A phenylalanine sits on a helix, close to two glutamates and an arginine, in a HAD hydrolase (family IA, variant 3) from Oribacterium. This protein is the target, and the binder is a nanobody.

Target sequence: MIKGVIFDIDGTLLDSMPLWNHLGERYLQKLGFTEEETEGLSQRISTMPFAEGIHYIKKEYSLDIAEERIREQLQEMIAGAYRDEIALKAGAKEYLQFLKERGIPCILATAGDASLATAALKRLKVWEEFQGLLLCEDFKTSKQEAKIYFFAMERLSLSRPEEVLVCEDVLHAVKSAKQAGFQVCGILDEANREDWEKIQKMADLTAKDFYELVCYS

Starting nanobody: QVQLQESGGGLVQAGGSLRLSCAASGRTSSNIIMAWFRQTPGKEREFVAAIDLSSGVTLYADSVKGRLTISRGNAKNTVSLQMNVLKPDDTAVYYCAAKDASDVRADIYWGQGTQVTVSS

In silico complex, binder last:
Amino acid sequence: MIKGVIFDIDGTLLDSMPLWNHLGERYLQKLGFTEEETEGLSQRISTMPFAEGIHYIKKEYSLDIAEERIREQLQEMIAGAYRDEIALKAGAKEYLQFLKERGIPCILATAGDASLATAALKRLKVWEEFQGLLLCEDFKTSKQEAKIYFFAMERLSLSRPEEVLVCEDVLHAVKSAKQAGFQVCGILDEANREDWEKIQKMADLTAKDFYELVCYS
Amino acid sequence: QVQLQESGGGLVQAGGSLRLSCAASGRTSSNIIMAWFRQTPGKEREFVAAIDLSSGVTLYADSVKGRLTISRGNAKNTVSLQMNVLKPDDTAVYYCAAKDASDVRADIYWGQGTQVTVSS
């Protein structure tokens, strides 16, 4: 008895996590470094703040490029990928159409960059399927708590969490949505592989792609 | 409470056609989704197509679009899968599935499967 769906964007609807997880390697390879020369880079910088990662890359690869310029080039590369390259997860467009034909409204909730997500979703011709996009920053919240999902439910003109499905790919978001009484679907992403068993135990259902979401419960 | 019976599998040459059927019996809801999955030995079960029997809305895996068509059968709670321009890669056991669409936590009922073999 689902009457509305709240979608996370990156790692859930968009296959964007490969970009983020391999951003440094991709940047360096664009500069002419080989796959061999960049091997293991993402593991080495994965725990670093963004600025520290830039400093590490500049030093390790002896780049004659100012750190602020490296930041700008990375930001441009990210924006270009959202604008031109990043695809929907398998079955996402079809699932959105499936919901529309059944009269089930849906909405977006993200902790990420709204302008990047909007650009991608418009290019992929699914932007109009959503009643809106809620950004955690605008509500001074995070997905460590359920606040964003309650605002999203309200925007769908719904008031009962058990009638709303939340689609997420990260453990802490699955946990907060489930604890708040929402129905939760965990979406498989390569980035959540280490947490996948925990997500499977906590969520009401899980799916490796959106084709499965219709048929598994 | 629900039993699914597949039929129509068999051996066909590449480029040929087959039509699979599945009938659901027992206690069914008015909001039922029926689907086809397929599985080759040693691999995970793969989604093929689904249809919401109440609305007629269909959903297809990218790998089968334009070649396979799911539709309602003539009998209540019956679906068929028309398979055209078959490829050796379509060789698999095809399973019918059914689910109450009104409840995300409802169990999926599975059939026993029917073998489709596509030879070159």
């Amino acid at each position: 008895m689902i009457k509305g769906v709240i979608f996370d964007i990156d790692g859930t609807l968009l296959d964007s996590m490969p970009l983020w997880n391999h951003l440094g390697e991709r940047y360096l390879q664009k500069l002419g470094f080989t796959e061999e020369e960049t091997e293991g880079l993402s593991q080495r910088i994965s725990t670093m703040p963004f600025a520290e990662g830039i400093h590490y890359i500049k030093k390790e690869y002896s780049l004659d490029i100012a750190e602020e310029r490296i930041r700008e080039q990375l930001q441009e590369m990210i924006a270009g990928a959202y604008r031109d390259e990043i695809a929907l997860k398998a079955g996402a467009k079809e699932y959105l159409q499936f919901l529309k034909e059944r009269g089930i409204p849906c909405i977006l909730a993200t902790a990420g960059d709204a302008s990047l997500a909007t650009a991608a979703l418009k290019r992929l011709k699914v932007w109009e399927e959503f009643q809106g996009l809620l950004l955690c920053e605008d509500f001074k919240t995070s997905k460590q708590e359920a606040k964003i999902y309650f605002f999203a439910m309200e925007r769908l003109s719904l008031s009962r969490p058990e009638e709303v499905l939340v689609c997420e790919d990260v453990l802490h978001a699955v946990k907060s949505a489930k604890q708040a009484g929402f129905q939760v679907c965990g979406i498989l992403d390569e980035a959540n592989r280490e947490d996948w068993e925990k997500i499977q135990k906590m969520a009401d259902l899980t799916a490796k792609d959106f084709y499965e979401l219709v048929c598994y419960s | 409470q629900v039993q699914l019976q597949e039929s129509g599998g068999g051996l066909v040459q590449a480029g040929g056609s087959l039509r699979l059927s599945c009938a659901a019996s027992g206690r069914t809801s008015s909001n039922i989704i029926m689907a086809w999955f397929r599985q080759t030995p040693g691999k995970e079960r793969e989604f093929v197509a689904a249809i919401d029997l109440s609305s007629g809305v269909t959903l297809y895996a990218d790998s089968v679009k334009g070649r396979l068509t799911i539709s309602r059968g003539n009998a209540k709670n019956t679906v068929s899968l028309q398979m055209n321009v078959l490829k050796p890669d379509d060789t698999a056991v095809y399973y019918c599935a059914a689910k109450d669409a009104s409840d995300v936590r409802a169990d999926i009922y599975w059939g026993q499967g029917t073998q489709v073999t596509v030879s070159s």

Every structure and outcome here comes from computational prediction of the interface, not from measurement. Residues are numbered sequentially along each chain rather than by an antibody scheme. Mutations are always in the nanobody, and each variant is built on and compared with the current lead, initially the starting sequence.

Problem: What does L59F + I108V, in CDR2 and CDR3 respectively, do?

Solution: Predicted affinity falls. Neither the start nor this variant has a reliably modelled position on the target, so contacts cannot explain why.

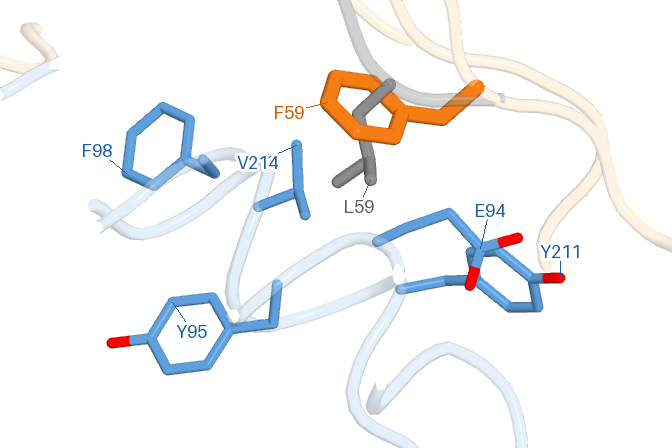
L59F is shown near target E94, F98 and V214, with the old side chain gray, the new orange and target residues blue. The close-ups each come from a single predicted structure, whose polar contacts are dashed; the description keeps to bonds found in a majority of the models.

Problem: How does S102L + A106S, both in CDR3, fare?

Solution: Predicted binding is weaker. One position loses a hydroxyl and the other gains one, but the placement remains too uncertain to interpret.

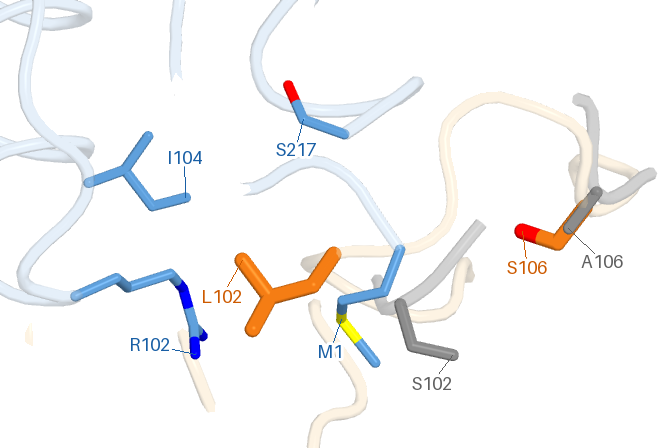
S102L + A106S is shown with target M1, R102 and S217.

Problem: What follows from two new aromatic rings, I33F + L59F, in CDR1 and CDR2?

Solution: Predicted binding is reduced, again without dependable contacts. Both variants containing binder F59 lose ground, though neither isolates it.

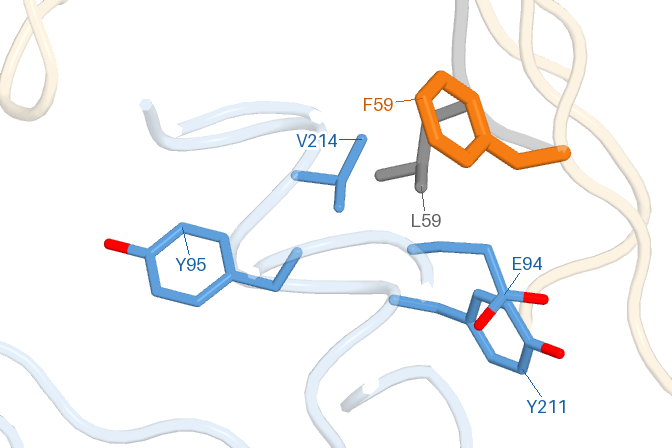
L59F is shown with target E94, Y95, Y211 and V214.

Problem: What about L59I + A101E, in CDR2 and CDR3?

Solution: Predicted affinity rises sharply, and this becomes the current lead. A well-defined complex emerges, with binder I59 against target E94, F98 and V214, and binder E101 forming a salt bridge with target R102. A branched hydrocarbon plausibly suits the largely nonpolar patch, and a carboxylate the arginine, but their contributions cannot be separated.

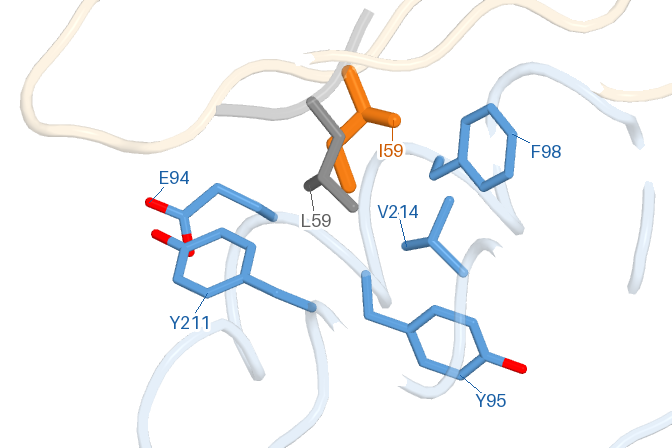
L59I is shown with target E94, F98 and V214.

Problem: How do two leucines, V57L + A106L, in CDR2 and CDR3, affect the complex?

Solution: They are predicted to destabilize it greatly, leaving no reliable placement. In the lead, binder V57 rests on target F98, E101 and R102, while binder A106 makes no consistent contact. Leucine may crowd the helix at position 57.

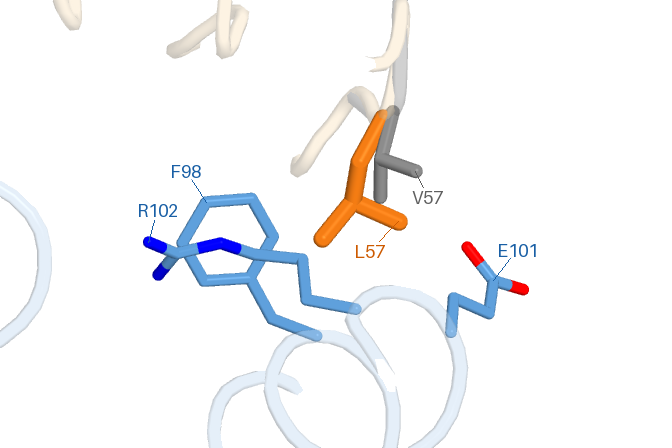
V57L is overlaid on the earlier pose beside target F98, E101 and R102.

Problem: What does V57I + T58S do in CDR2?

Solution: Predicted binding is weaker. Binder I57 keeps valine's partners, while S58 grazes target E101 but no longer F98. Binder K99 and R105 gain contacts with target C215 and D204, but binder I59 loses target V214, and binder A61 and D62 lose target Y211. The pair may shift how the nanobody sits.

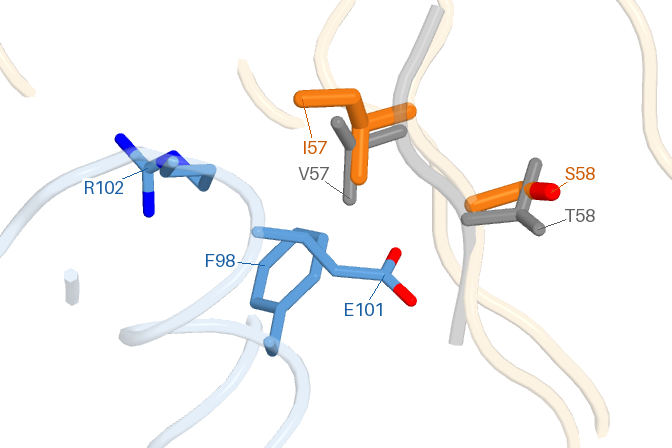
V57I + T58S is shown with target F98, E101 and R102.

Problem: How does N31K + V57A, in CDR1 and CDR2, compare?

Solution: Predicted binding is improved, and both mutations carry forward. Binder K31 lies against target M1, which asparagine only brushed, and binder A57 retains valine's partners. Binder D52 now reaches target F98 and R102, and binder T58 makes a backbone hydrogen bond with target E101, although binder A61 loses target Y211. The smaller alanine may let CDR2 settle closer.

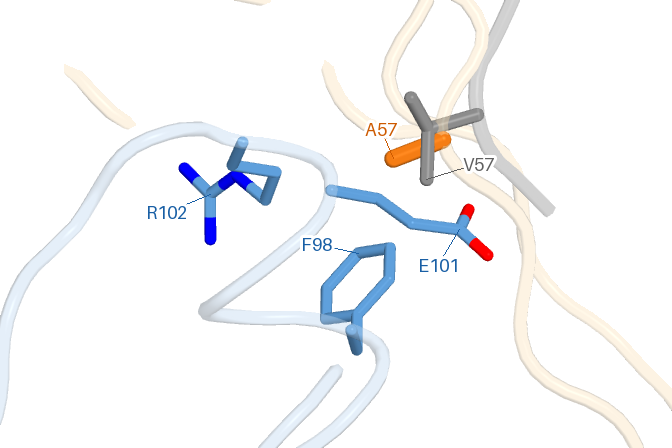
V57A is shown with target F98, E101 and R102.

Problem: What happens with I33T + I108Y, in CDR1 and CDR3?

Solution: Predicted affinity falls steeply, and the docking becomes uncertain. In the lead, binder I33 meets target F98, and binder I108 meets target C215 and Y216. Threonine may be too polar for the first site, or tyrosine too bulky for the second.

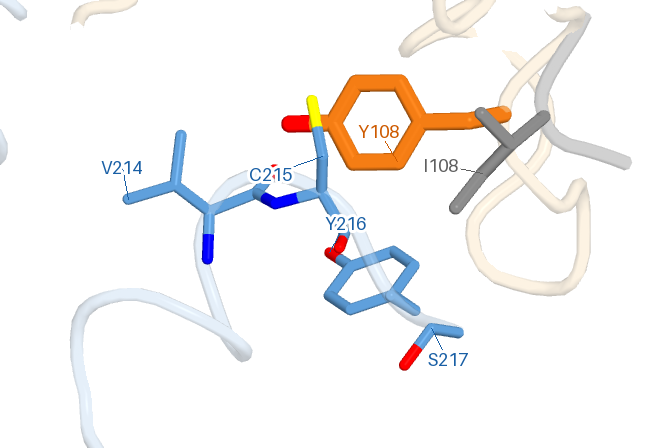
I108Y is overlaid on the earlier pose near target C215 and Y216.

Problem: What is the effect of I59L + E101S?

Solution: Predicted binding is far weaker, with no trustworthy complex. Serine cannot reproduce binder E101's salt bridge to target R102 and may miss its hydrogen bond to target Y216. Leucine also changes the branching beside target F98, so either mutation could be responsible.

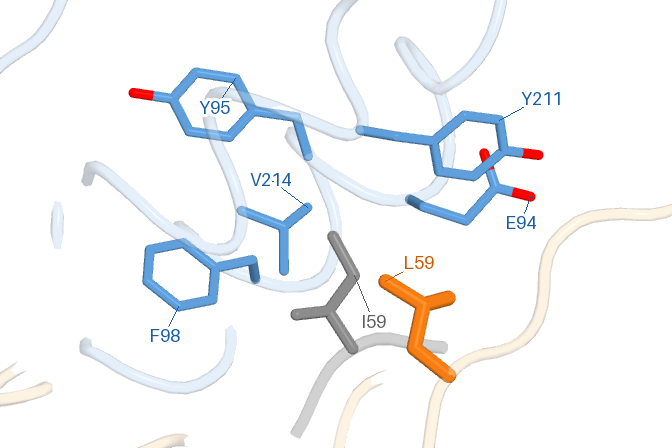
I59L is shown with target E94, F98 and V214.

Problem: Where does A50G + T58L, both in CDR2, leave the design?

Solution: Predicted binding is essentially unchanged, and the current lead stays. Glycine gives up alanine's faint contact with target V214, while binder F47 and A61 pick up target V214 and Y211. Binder L58 keeps the backbone hydrogen bond to target E101, which apparently does not require threonine.

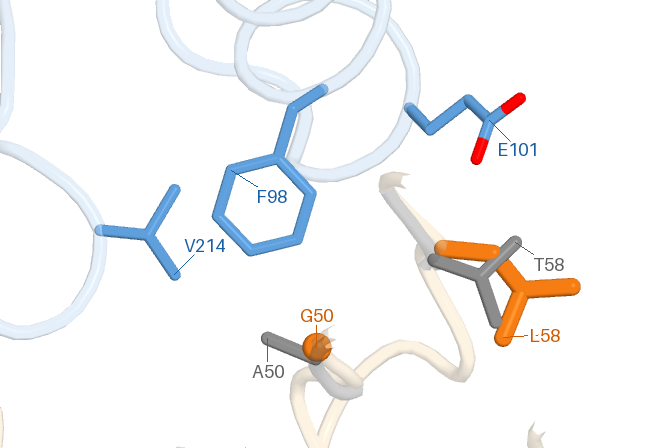
A50G + T58L is shown with target F98, E101 and V214.

Problem: How does A57P + V104Y, in CDR2 and CDR3, perform?

Solution: It is predicted to destabilize the complex severely, and no clear arrangement survives. In the lead, binder V104 nestles among target I2, Q183, L205 and Y216, where tyrosine may not fit. Proline could also distort CDR2 beside target F98.

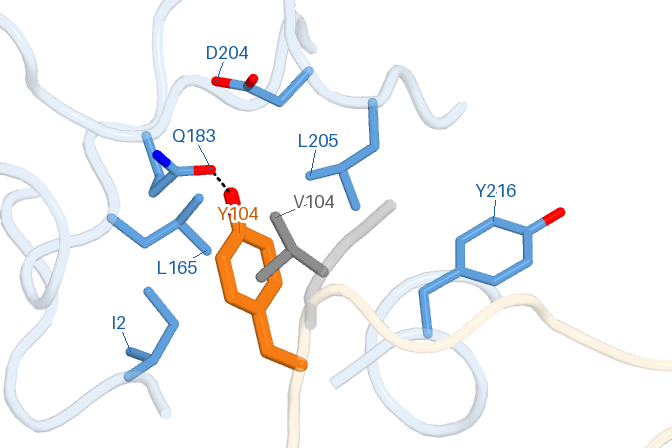
V104Y is shown with target I2, Q183, L205 and Y216.

Problem: What comes of I33V + R105Y, in CDR1 and CDR3?

Solution: Predicted binding is greatly reduced, and the nanobody's position becomes doubtful. Valine may cover target F98 less well than isoleucine. Binder R105 only skims target D204, but losing its positive charge near that acid could also matter.

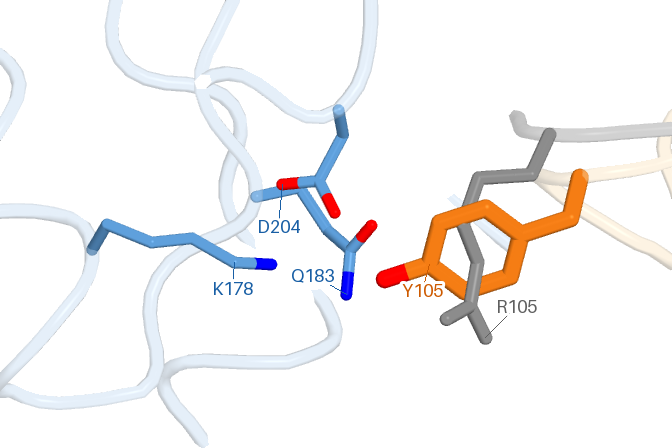
R105Y is overlaid on the earlier pose near target K178, Q183 and D204.

Problem: What does K31N + I108T, in CDR1 and CDR3, do?

Solution: Predicted binding is stronger, making this the current lead. The restored binder N31 still contacts target M1. Binder T108 trades isoleucine's packing against target C215 and Y216 for a hydrogen bond to the Y216 backbone, and binder W110 replaces K99 against that tyrosine. A small hydroxyl-bearing residue probably suits this backbone, though I108T is not tested alone.

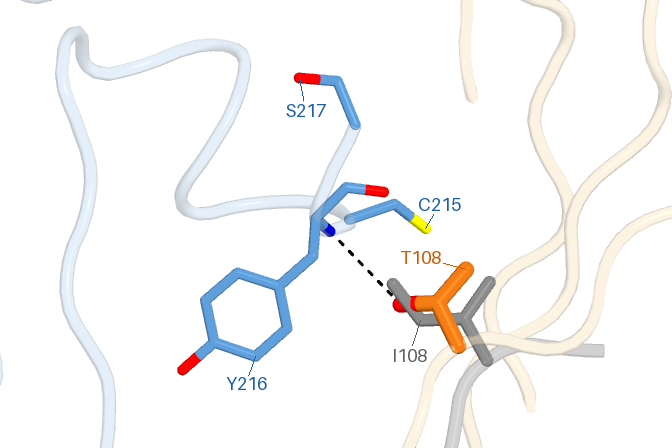
I108T is shown with target C215, Y216 and S217.

Problem: How does the complex respond to I33V + E101N?

Solution: Predicted affinity falls markedly. Binder V33 only grazes target F98 and V214, neutral binder N101 loses the salt bridge to target R102, and binder W110 leaves target Y216. Looser packing and lost charge pairing are both plausible causes.

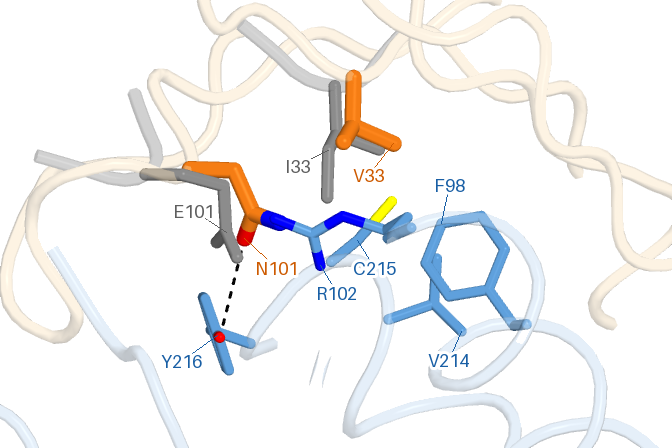
I33V + E101N is shown with target F98, R102, V214 and Y216.

Problem: What results from A57F + I59T in CDR2?

Solution: Predicted binding is much weaker, without a credible docking. Both positions contact target F98 in the lead. Phenylalanine may overfill alanine's space, while threonine brings a hydroxyl to where isoleucine offered nonpolar surface.

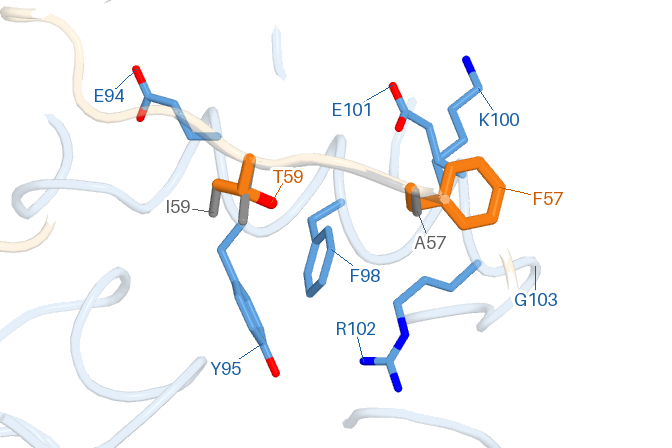
A57F + I59T is overlaid on the earlier pose near target E94, F98, E101 and R102.

Problem: How does T58F + R105H, in CDR2 and CDR3, turn out?

Solution: Predicted affinity falls. Binder H105 keeps arginine's contact with target D204 and adds a hydrogen bond, and packing grows at target R102, Y211 and V214. However, binder F58 loses the backbone hydrogen bond to target E101, and binder N31 and W110 lose target M1 and Y216. The losses seem to outweigh the gains.

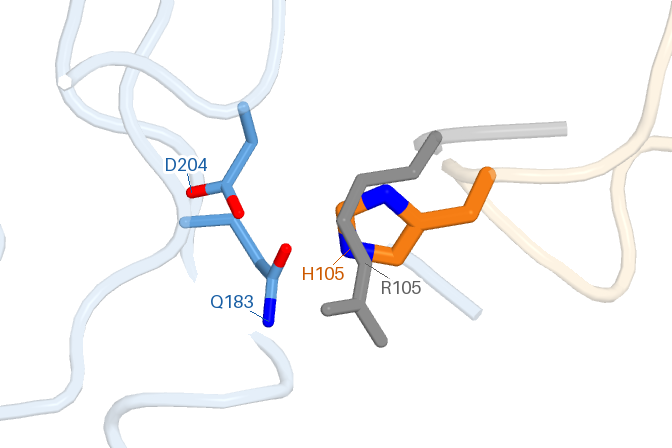
R105H is shown with target Q183 and D204.

Problem: What do two smaller CDR2 residues, A57G + T58S, do?

Solution: They are predicted to destabilize the complex strongly, leaving its geometry unresolved. Glycine removes the methyl that meets target F98, E101 and R102, and a more flexible loop might not hold the neighboring backbone hydrogen bond.

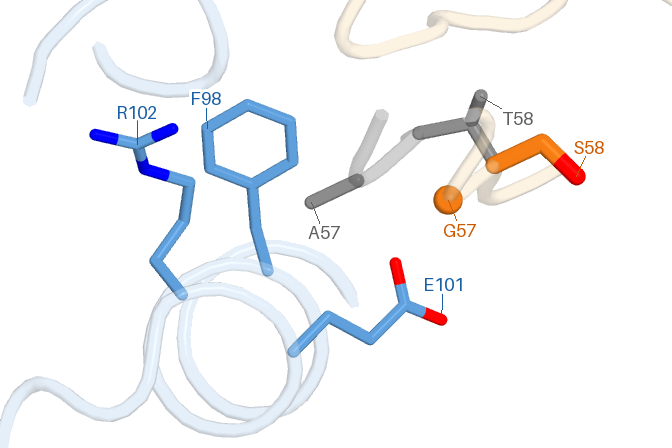
A57G + T58S is shown with target F98, E101 and R102.

The best design overall carries V57A + L59I + A101E + I108T, with a confidently modelled interface and far stronger predicted binding than the start.

Final sequence: QVQLQESGGGLVQAGGSLRLSCAASGRTSSNIIMAWFRQTPGKEREFVAAIDLSSGATIYADSVKGRLTISRGNAKNTVSLQMNVLKPDDTAVYYCAAKDESDVRADTYWGQGTQVTVSS

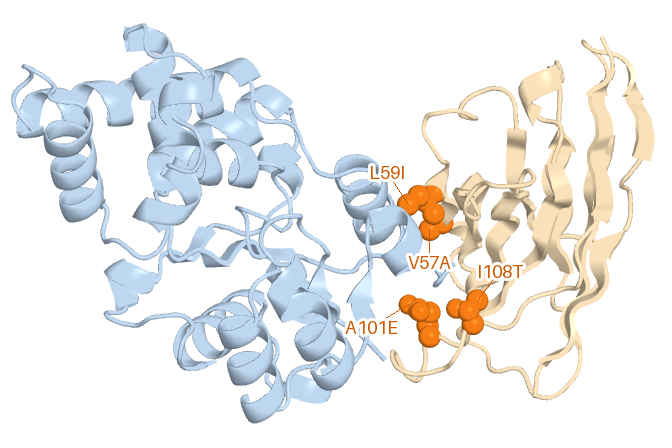
The whole final complex is shown with the target pale blue, the binder pale orange and side chains that differ from the start as orange spheres.

The predictions favor a binder that surrounds target F98 with closely fitted nonpolar side chains: isoleucine at 33 and 59, and alanine at 57. They also favor acidic binder D52 and E101 paired with target R102, and a backbone hydrogen bond from binder position 58 to target E101. Near the target's termini, binder V104 fits against target I2, Q183 and L205, while binder T108 hydrogen-bonds to the backbone of target Y216. The framework contributes too: binder F37, F47 and W110 cover the target's C-terminal stretch, and binder E44 pairs with target K208.

Because mutations come in pairs, what to avoid at any one position is an inference. The predictions disfavor glycine, proline or bulky residues at binder position 57, replacing isoleucine at 33 or 59, removing the charge at 101 or 105, and placing aromatic rings at 58, 104 or 108.